# Fitting a minibinder to a VOC family protein

The starting design was an 85-residue minibinder that sat against a VOC family protein from Hyphomicrobiales, mainly through its fourth strand and second helix. All structures and binding changes described here were predicted by computation, not observed in experiments.

Target sequence: MTTQTIFPHLCIQGAADAVEFYKKALGATEVMRVPHEDGKRLMHAAIDIDGAQVFIHDDFPEYAECRPDKFGPPTRIGKTSVTVHINVKNCDAAFKRAKDAGAETVMEPHDAFWGDRYAQVVDPFGHSWSFAHTPAKTS

Starting binder: MKFEDFLKEMKKYRPFNFEKNAYSLVKFVEDGEVKREGHVFVEKGYIIITFFGRDYIFKRAEFAARFIYLFAKANDLEVVLEELN

Predicted complex (target, then binder):
């Protein structure tokens, strides 16, 4: 029995669009969303990917309390240093699904030196995702 | 419980009336056990909820209440507020 204690908490410009993208790209289901008073941005959203939740919120640089000097979405700050890794049943299929939905390739599916089939993409919002599975040994 | 009734309940607590120095815990409970806890308080005319390690900032009480309501419903939890000032 495992309770999730680590949650990716992604800042995204266009969080509502990102939730729809993750449904298509990653097979996510939407757990909840909380709209911001401006009628456009999301104050908070949660998605579920294979039983693990990921949190999402829009960028609110106009509020000093949100510390835009310390963090923000990749599209404002330029890059991300975090890759969210997903163990999947089939790396090539997961990669193709993400690509077909609009993600960019970082690493094509390949046989990694540690024994997994591995791939990596960047989504249209600048966040990085990787996929892997452990192939069955045939010999 | 419908959201309109929930909002009326939340407005019994000082943070949801924008009272200066108001501070409350918000507890999400299942079967008598607190599963998650946040803070709700007033600062510079905003209601601020500190939850998931982040400050969520609201100009209107109904949006602050809706955040709490939707989280509780999505996780099948009851809400308990505890004023601490």
């Amino acid at each position: 029995m495992t309770t999730q204690t680590i949650f990716p908490h992604l800042c995204i410009q266009g969080a509502a669009d990102a939730v729809e993208f993750y449904k298509k790209a990653l097979g996510a289901t939407e757990v909840m969303r909380v709209p911001h008073e401006d009628g456009k941005r999301l104050m908070h959203a949660a998605i579920d990917i294979d039983g693990a939740q990921v949190f999402i919120h829009d960028d609110f640089p106009e509020y000093a309390e949100c510390r835009p000097d310390k963090f923000g979405p990749p599209t404002r700050i330029g890059k991300t240093s975090v890759t969210v890794h997903i163990n999947v049943k089939n790396c090539d299929a997961a990669f193709k699904r993400a690509k077909d939905a609009g993600a960019e390739t970082v690493m094509e599916p390949h046989d990694a030196f540690w024994g997994d089939r591995y791939a990596q993409v960047v989504d249209p919002f600048g966040h990085s995702w990787s996929f892997a599975h452990t192939p069955a040994k045939t010999s | 419980m419908k959201f309109e009734d929930f909002l009326k309940e939340m407005k019994k607590y000082r943070p949801f009336n924008f009272e200066k120095n108001a501070y409350s815990l918000v507890k999400f409970v299942e079967d008598g056990e607190v599963k998650r806890e946040g803070h709700v308080f007033v600062e510079k005319g905003y209601i601020i909820i500190t939850f998931f390690g982040r400050d969520y900032i609201f100009k209107r009480a109904e949006f602050a209440a809706r955040f709490i309501y939707l989280f509780a419903k999505a996780n099948d939890l009851e809400v308990v507020l505890e004023e601490l000032n």

Along that strand, binder Arg54, Tyr56 and Phe58 met a patch formed by target His9, Met43, His44 and His57. The binder's helix covered the target's stretch from Met32 to Glu37 with hydrophobic side chains. Each round edited the parent, meaning the best design up to that point.

## The fourth strand and second helix

Round 1 changed binder lysine 44 to leucine and tyrosine 56 to phenylalanine. Lys44, in a loop, grazed target Glu65, while Tyr56 lay against target Met43 and hydrogen-bonded to His44. The modelled interface deteriorated sharply, leaving no reliable pose. Losing the tyrosine hydroxyl was a plausible cause, but the two edits could not be separated.

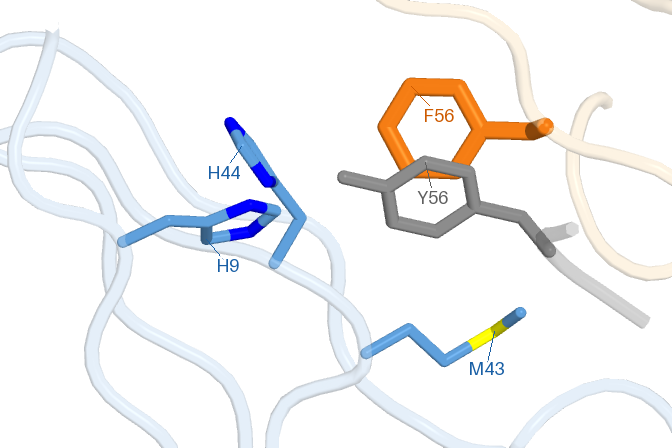
Binder tyrosine 56 to phenylalanine, with the old side chain gray, the new one orange, and target His9, Met43 and His44 blue. These views use one predicted model apiece and draw its polar contacts as dashes; the description keeps to bonds found in a majority of the models.

Round 2 changed binder phenylalanine 52 to tyrosine, in a loop touching target Phe55, and leucine 70 to lysine, on the helix over target Val34. The modelled interface held about level, and the parent stayed. Tyr52 added target Phe7, while Lys70 kept Val34 and hydrogen-bonded to the target's Arg33 backbone. Both probably preserved enough nonpolar surface to do the old job.

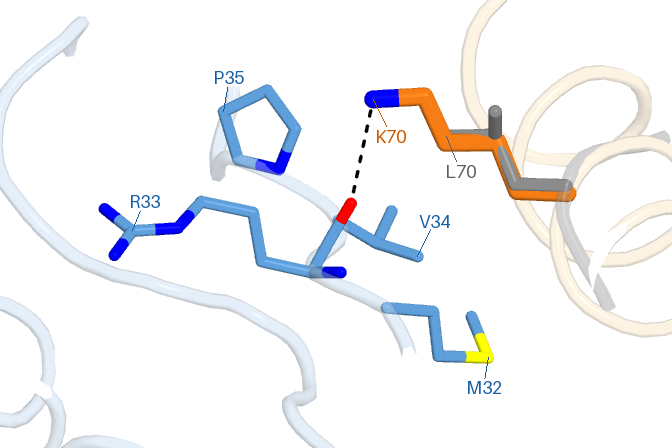
Binder leucine 70 to lysine, beside target Met32, Arg33, Val34 and Pro35.

In round 3, binder tyrosine 56 to glutamate replaced the ring resting on target Met43 and His44. The modelled interface deteriorated badly, and the binder could not be placed with confidence. Glutamate can accept hydrogen bonds, but it probably lacked the reach and packing surface this site needed.

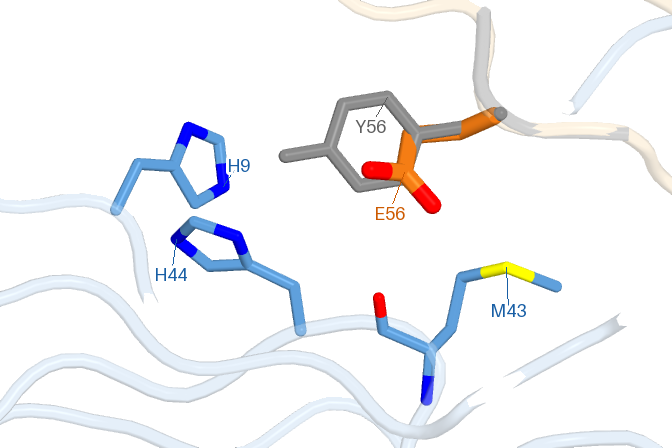
Binder tyrosine 56 to glutamate, overlaid on the parent's pose near target His9, Met43 and His44.

Round 4 changed binder phenylalanine 63 to asparagine, where the helix leaned on target His36 and Glu37. A large deterioration of the modelled interface followed, with no dependable pose. A small amide presumably could not replace the ring's broad face.

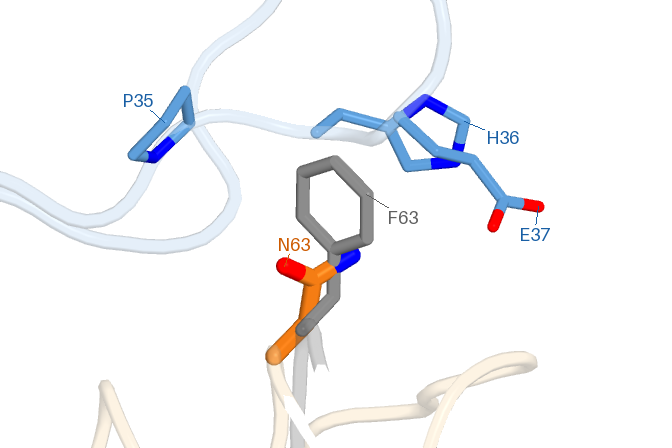
Binder phenylalanine 63 to asparagine, with target Pro35, His36 and Glu37.

## The edge facing target Tyr63 and Glu65

Round 5 changed binder lysine 44 to glutamate and, on the third strand, tyrosine 46 to glutamine. The old residues only brushed target Glu65 and Tyr63, respectively. The modelled interface deteriorated severely, and placement became uncertain. Such light contacts explained little, though repulsion from Glu65 or loss of the ring may have contributed.

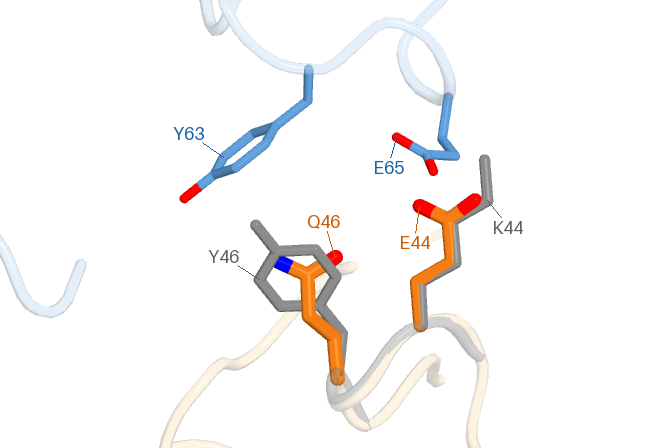
Binder tyrosine 46 to glutamine and lysine 44 to glutamate, overlaid on the parent's pose near target Tyr63 and Glu65.

Round 6 combined binder arginine 36 to glutamate, isoleucine 57 to valine and leucine 70 to isoleucine. Arg36, on the second strand, skimmed target Phe7; Ile57, on the fourth, met target Tyr63 and Glu65; Leu70 covered target Val34. The modelled interface deteriorated greatly, without a trustworthy pose. Valine's shorter reach or isoleucine's branching within a helix might have mattered, but neither was isolated.

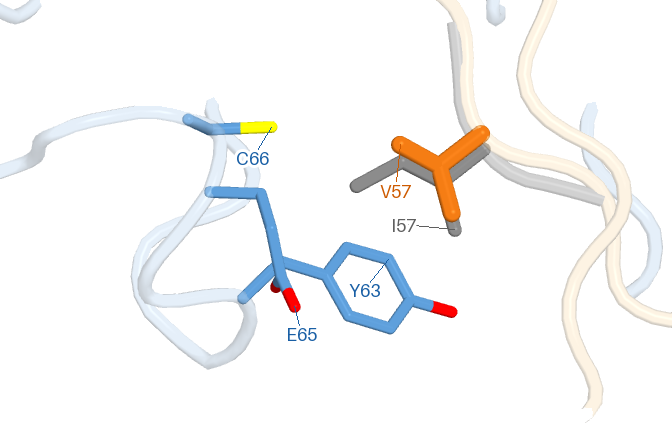
Binder isoleucine 57 to valine, overlaid on the parent's pose near target Tyr63, Glu65 and Cys66.

## Around target His57 and Arg67

Round 7 changed binder arginine 54 to tyrosine. The arginine lay against target His9 and His57, hydrogen-bonding to the latter. The modelled interface improved greatly, and this variant became the parent. Tyr54 kept those interactions and also reached target Phe71. Binder Glu43 gained a salt bridge to target Arg67, binder Asp55 settled against that same arginine, and binder Lys44 hydrogen-bonded to the backbone of target Glu65, which binder Ile57 no longer touched. A neutral ring probably filled the site better and let the neighbouring edge close in.

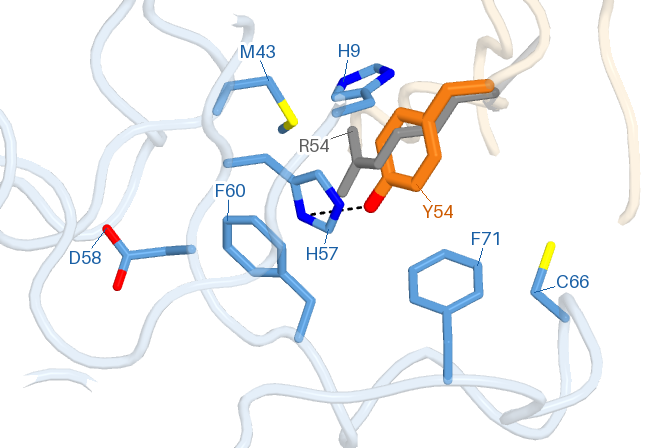
Binder arginine 54 to tyrosine, among target residues including His9, His57, Phe60 and Phe71.

Round 8 changed binder glutamate 37 to arginine, phenylalanine 41 to valine and isoleucine 47 to leucine, across the second and third strands. Only Phe41 approached the target, grazing Arg67. The modelled interface improved, and all three edits were carried forward. The new residues engaged the target no more than the old, but binder Ile48 now rested on target Arg67, suggesting an indirect adjustment of the sheet.

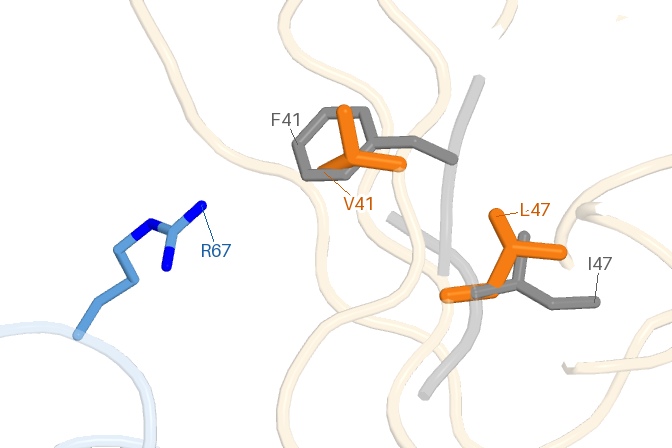
Binder phenylalanine 41 to valine and isoleucine 47 to leucine, with target Arg67.

Round 9 paired binder tyrosine 54 to proline with isoleucine 57 to valine. Tyr54 touched target His9, His57 and Phe71, and Ile57 touched target Tyr63, Cys66 and Arg67. The modelled interface deteriorated steeply. Pro54 retained only His9, Val57 lost Arg67, and binder Lys44 lost its hydrogen bond. Proline probably underfilled the site and strained the strand, although valine may have shared the blame.

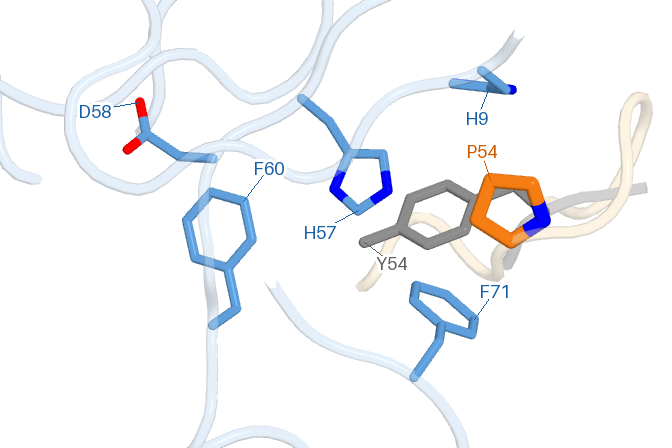
Binder tyrosine 54 to proline, with target His9, His57, Asp58, Phe60 and Phe71.

Round 10 changed binder threonine 50 to glutamate on the third strand and arginine 66 to lysine on the second helix. Neither old residue touched the target consistently. The pair improved the modelled interface and entered the parent. Glu50 formed a salt bridge with target Arg67, while Lys66 found no lasting partner. The added charge pairing was the likelier explanation, though it was not tested alone.

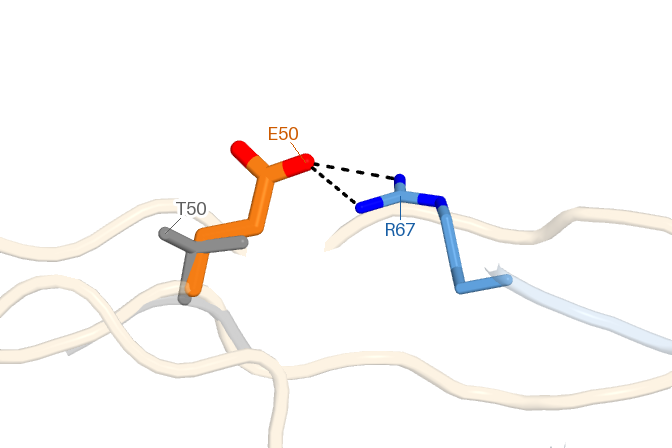
Binder threonine 50 to glutamate, with target Arg67.

## The third strand at target Tyr63 and Cys66

Round 11 changed binder tyrosine 46 to asparagine. By then, the ring lay against target Tyr63 and Cys66. The modelled interface deteriorated sharply. Asn46 merely brushed target Glu65, and despite gains elsewhere, the binder lost its Glu43 salt bridge, its Lys44 hydrogen bond and Ile48's contact with target Cys66. The ring appeared to brace this whole edge.

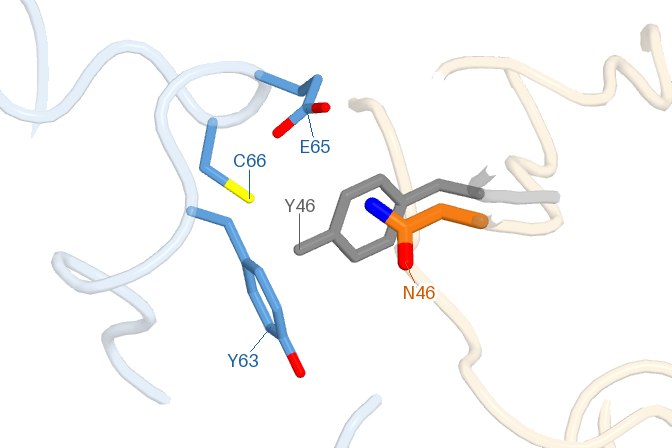
Binder tyrosine 46 to asparagine, beside target Tyr63, Glu65 and Cys66.

Round 12 tried binder tyrosine 46 to methionine against the same target Tyr63 and Cys66. The modelled interface deteriorated, though less than with asparagine. Met46 kept Tyr63 but not Cys66, and the same neighbouring interactions disappeared. A flexible hydrophobic chain seemingly replaced only part of the ring's support.

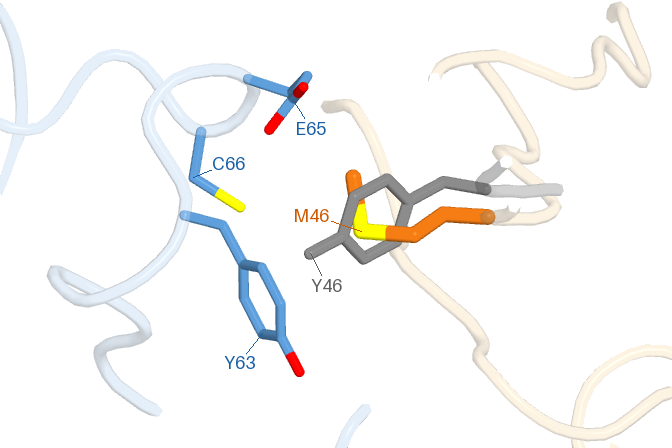
Binder tyrosine 46 to methionine, beside target Tyr63, Glu65 and Cys66.

## The central contacts and the periphery

Round 13 changed binder tyrosine 54 to tryptophan, isoleucine 57 to valine and lysine 59 to methionine. Tyr54 sat on target His9, His57 and Phe71, Ile57 on target Tyr63, Cys66 and Arg67, and the loop residue Lys59 on target Glu37. The modelled interface deteriorated heavily, and no convincing pose emerged. Tryptophan may have been too bulky, but the accompanying edits left that uncertain.

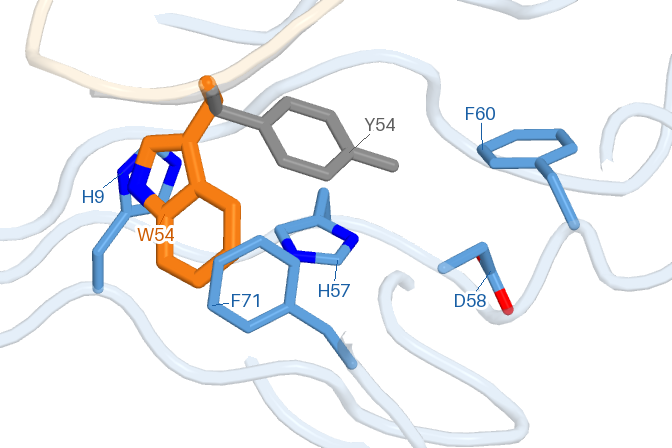
Binder tyrosine 54 to tryptophan, overlaid on the parent's pose near target His9, His57 and Phe71.

Round 14 changed binder glutamate 83 to aspartate, at a fifth-strand position with no stable target contact. The modelled interface was essentially unchanged in quality, so the parent stayed. Asp83 also found no partner, which probably explained the tolerance. Elsewhere, binder Lys35 met target Met1, while binder Lys44 and Phe52 lost hydrogen bonds.

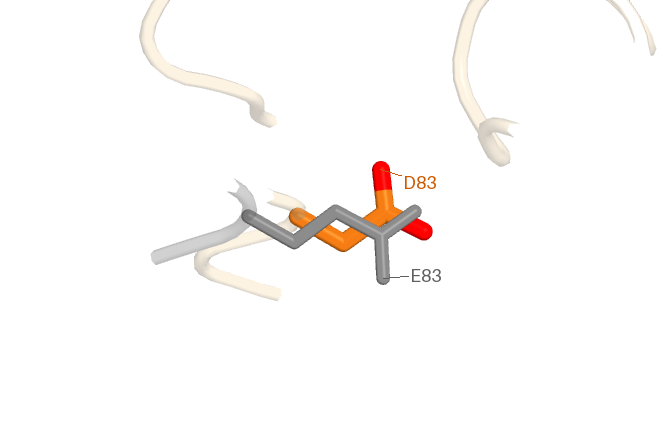
Binder glutamate 83 to aspartate, with no target residue close enough to draw.

Round 15 changed binder tyrosine 54 to arginine, returning the original residue to the site against target His9, His57 and Phe71. The modelled interface deteriorated greatly. Arg54 kept both histidines and the hydrogen bond but missed Phe71, and binder Glu43, Lys44 and Tyr46 each lost an interaction. This suggested that the ring's fit mattered beyond the hydrogen bond both residues supplied.

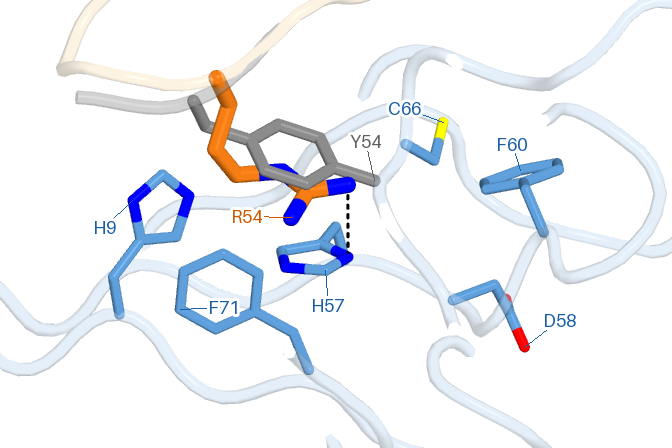
Binder tyrosine 54 to arginine, among target residues including His9, His57, Cys66 and Phe71.

Round 16 combined binder lysine 44 to histidine, phenylalanine 58 to tyrosine and phenylalanine 63 to lysine. Lys44 hydrogen-bonded to the target's Glu65 backbone, Phe58 touched target Met43, and Phe63 covered target His36 and Glu37. The modelled interface deteriorated drastically, leaving the binder's position unresolved. Removing Phe63 was a reasonable suspect given round 4, but the other edits could also have contributed.

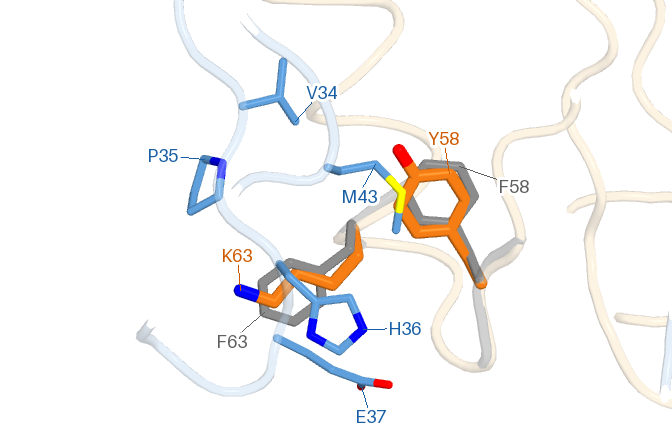
Binder phenylalanine 63 to lysine and phenylalanine 58 to tyrosine, overlaid on the parent's pose near target Val34, His36, Glu37 and Met43.

## The interface as a whole

The best design came from round 10, with a confidently modelled interface that was greatly improved over the start. It carried binder Arg37, Val41, Leu47, Glu50, Tyr54 and Lys66.

Final binder: MKFEDFLKEMKKYRPFNFEKNAYSLVKFVEDGEVKRRGHVVVEKGYLIIEFFGYDYIFKRAEFAAKFIYLFAKANDLEVVLEELN

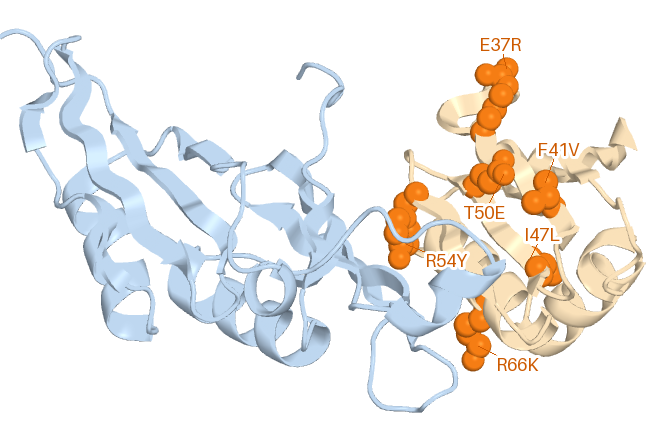
The final complex, with the target pale blue, the binder pale orange, and side chains that differ from the start as orange spheres.

The predictions favored tyrosine at binder positions 54 and 56, where a ring could pack and a hydroxyl could hydrogen-bond among the target's histidines, and at position 46, against target Tyr63 and Cys66. Around target Arg67, the favored design placed acidic Glu43, Glu50 and Asp55 alongside nonpolar Ile48 and Ile57. Its helix laid Phe63 over target His36 and Glu37, with further hydrophobic side chains covering target Met32 and Val34.

Binder Tyr52 with Lys70 was tolerated, as was Asp83. The clearest things to avoid, for predicted binding, were arginine at binder position 54, glutamate at 56, asparagine at 46 or 63 and, less severely, methionine at 46. Each of those put a non-aromatic side chain where the models preferred a ring.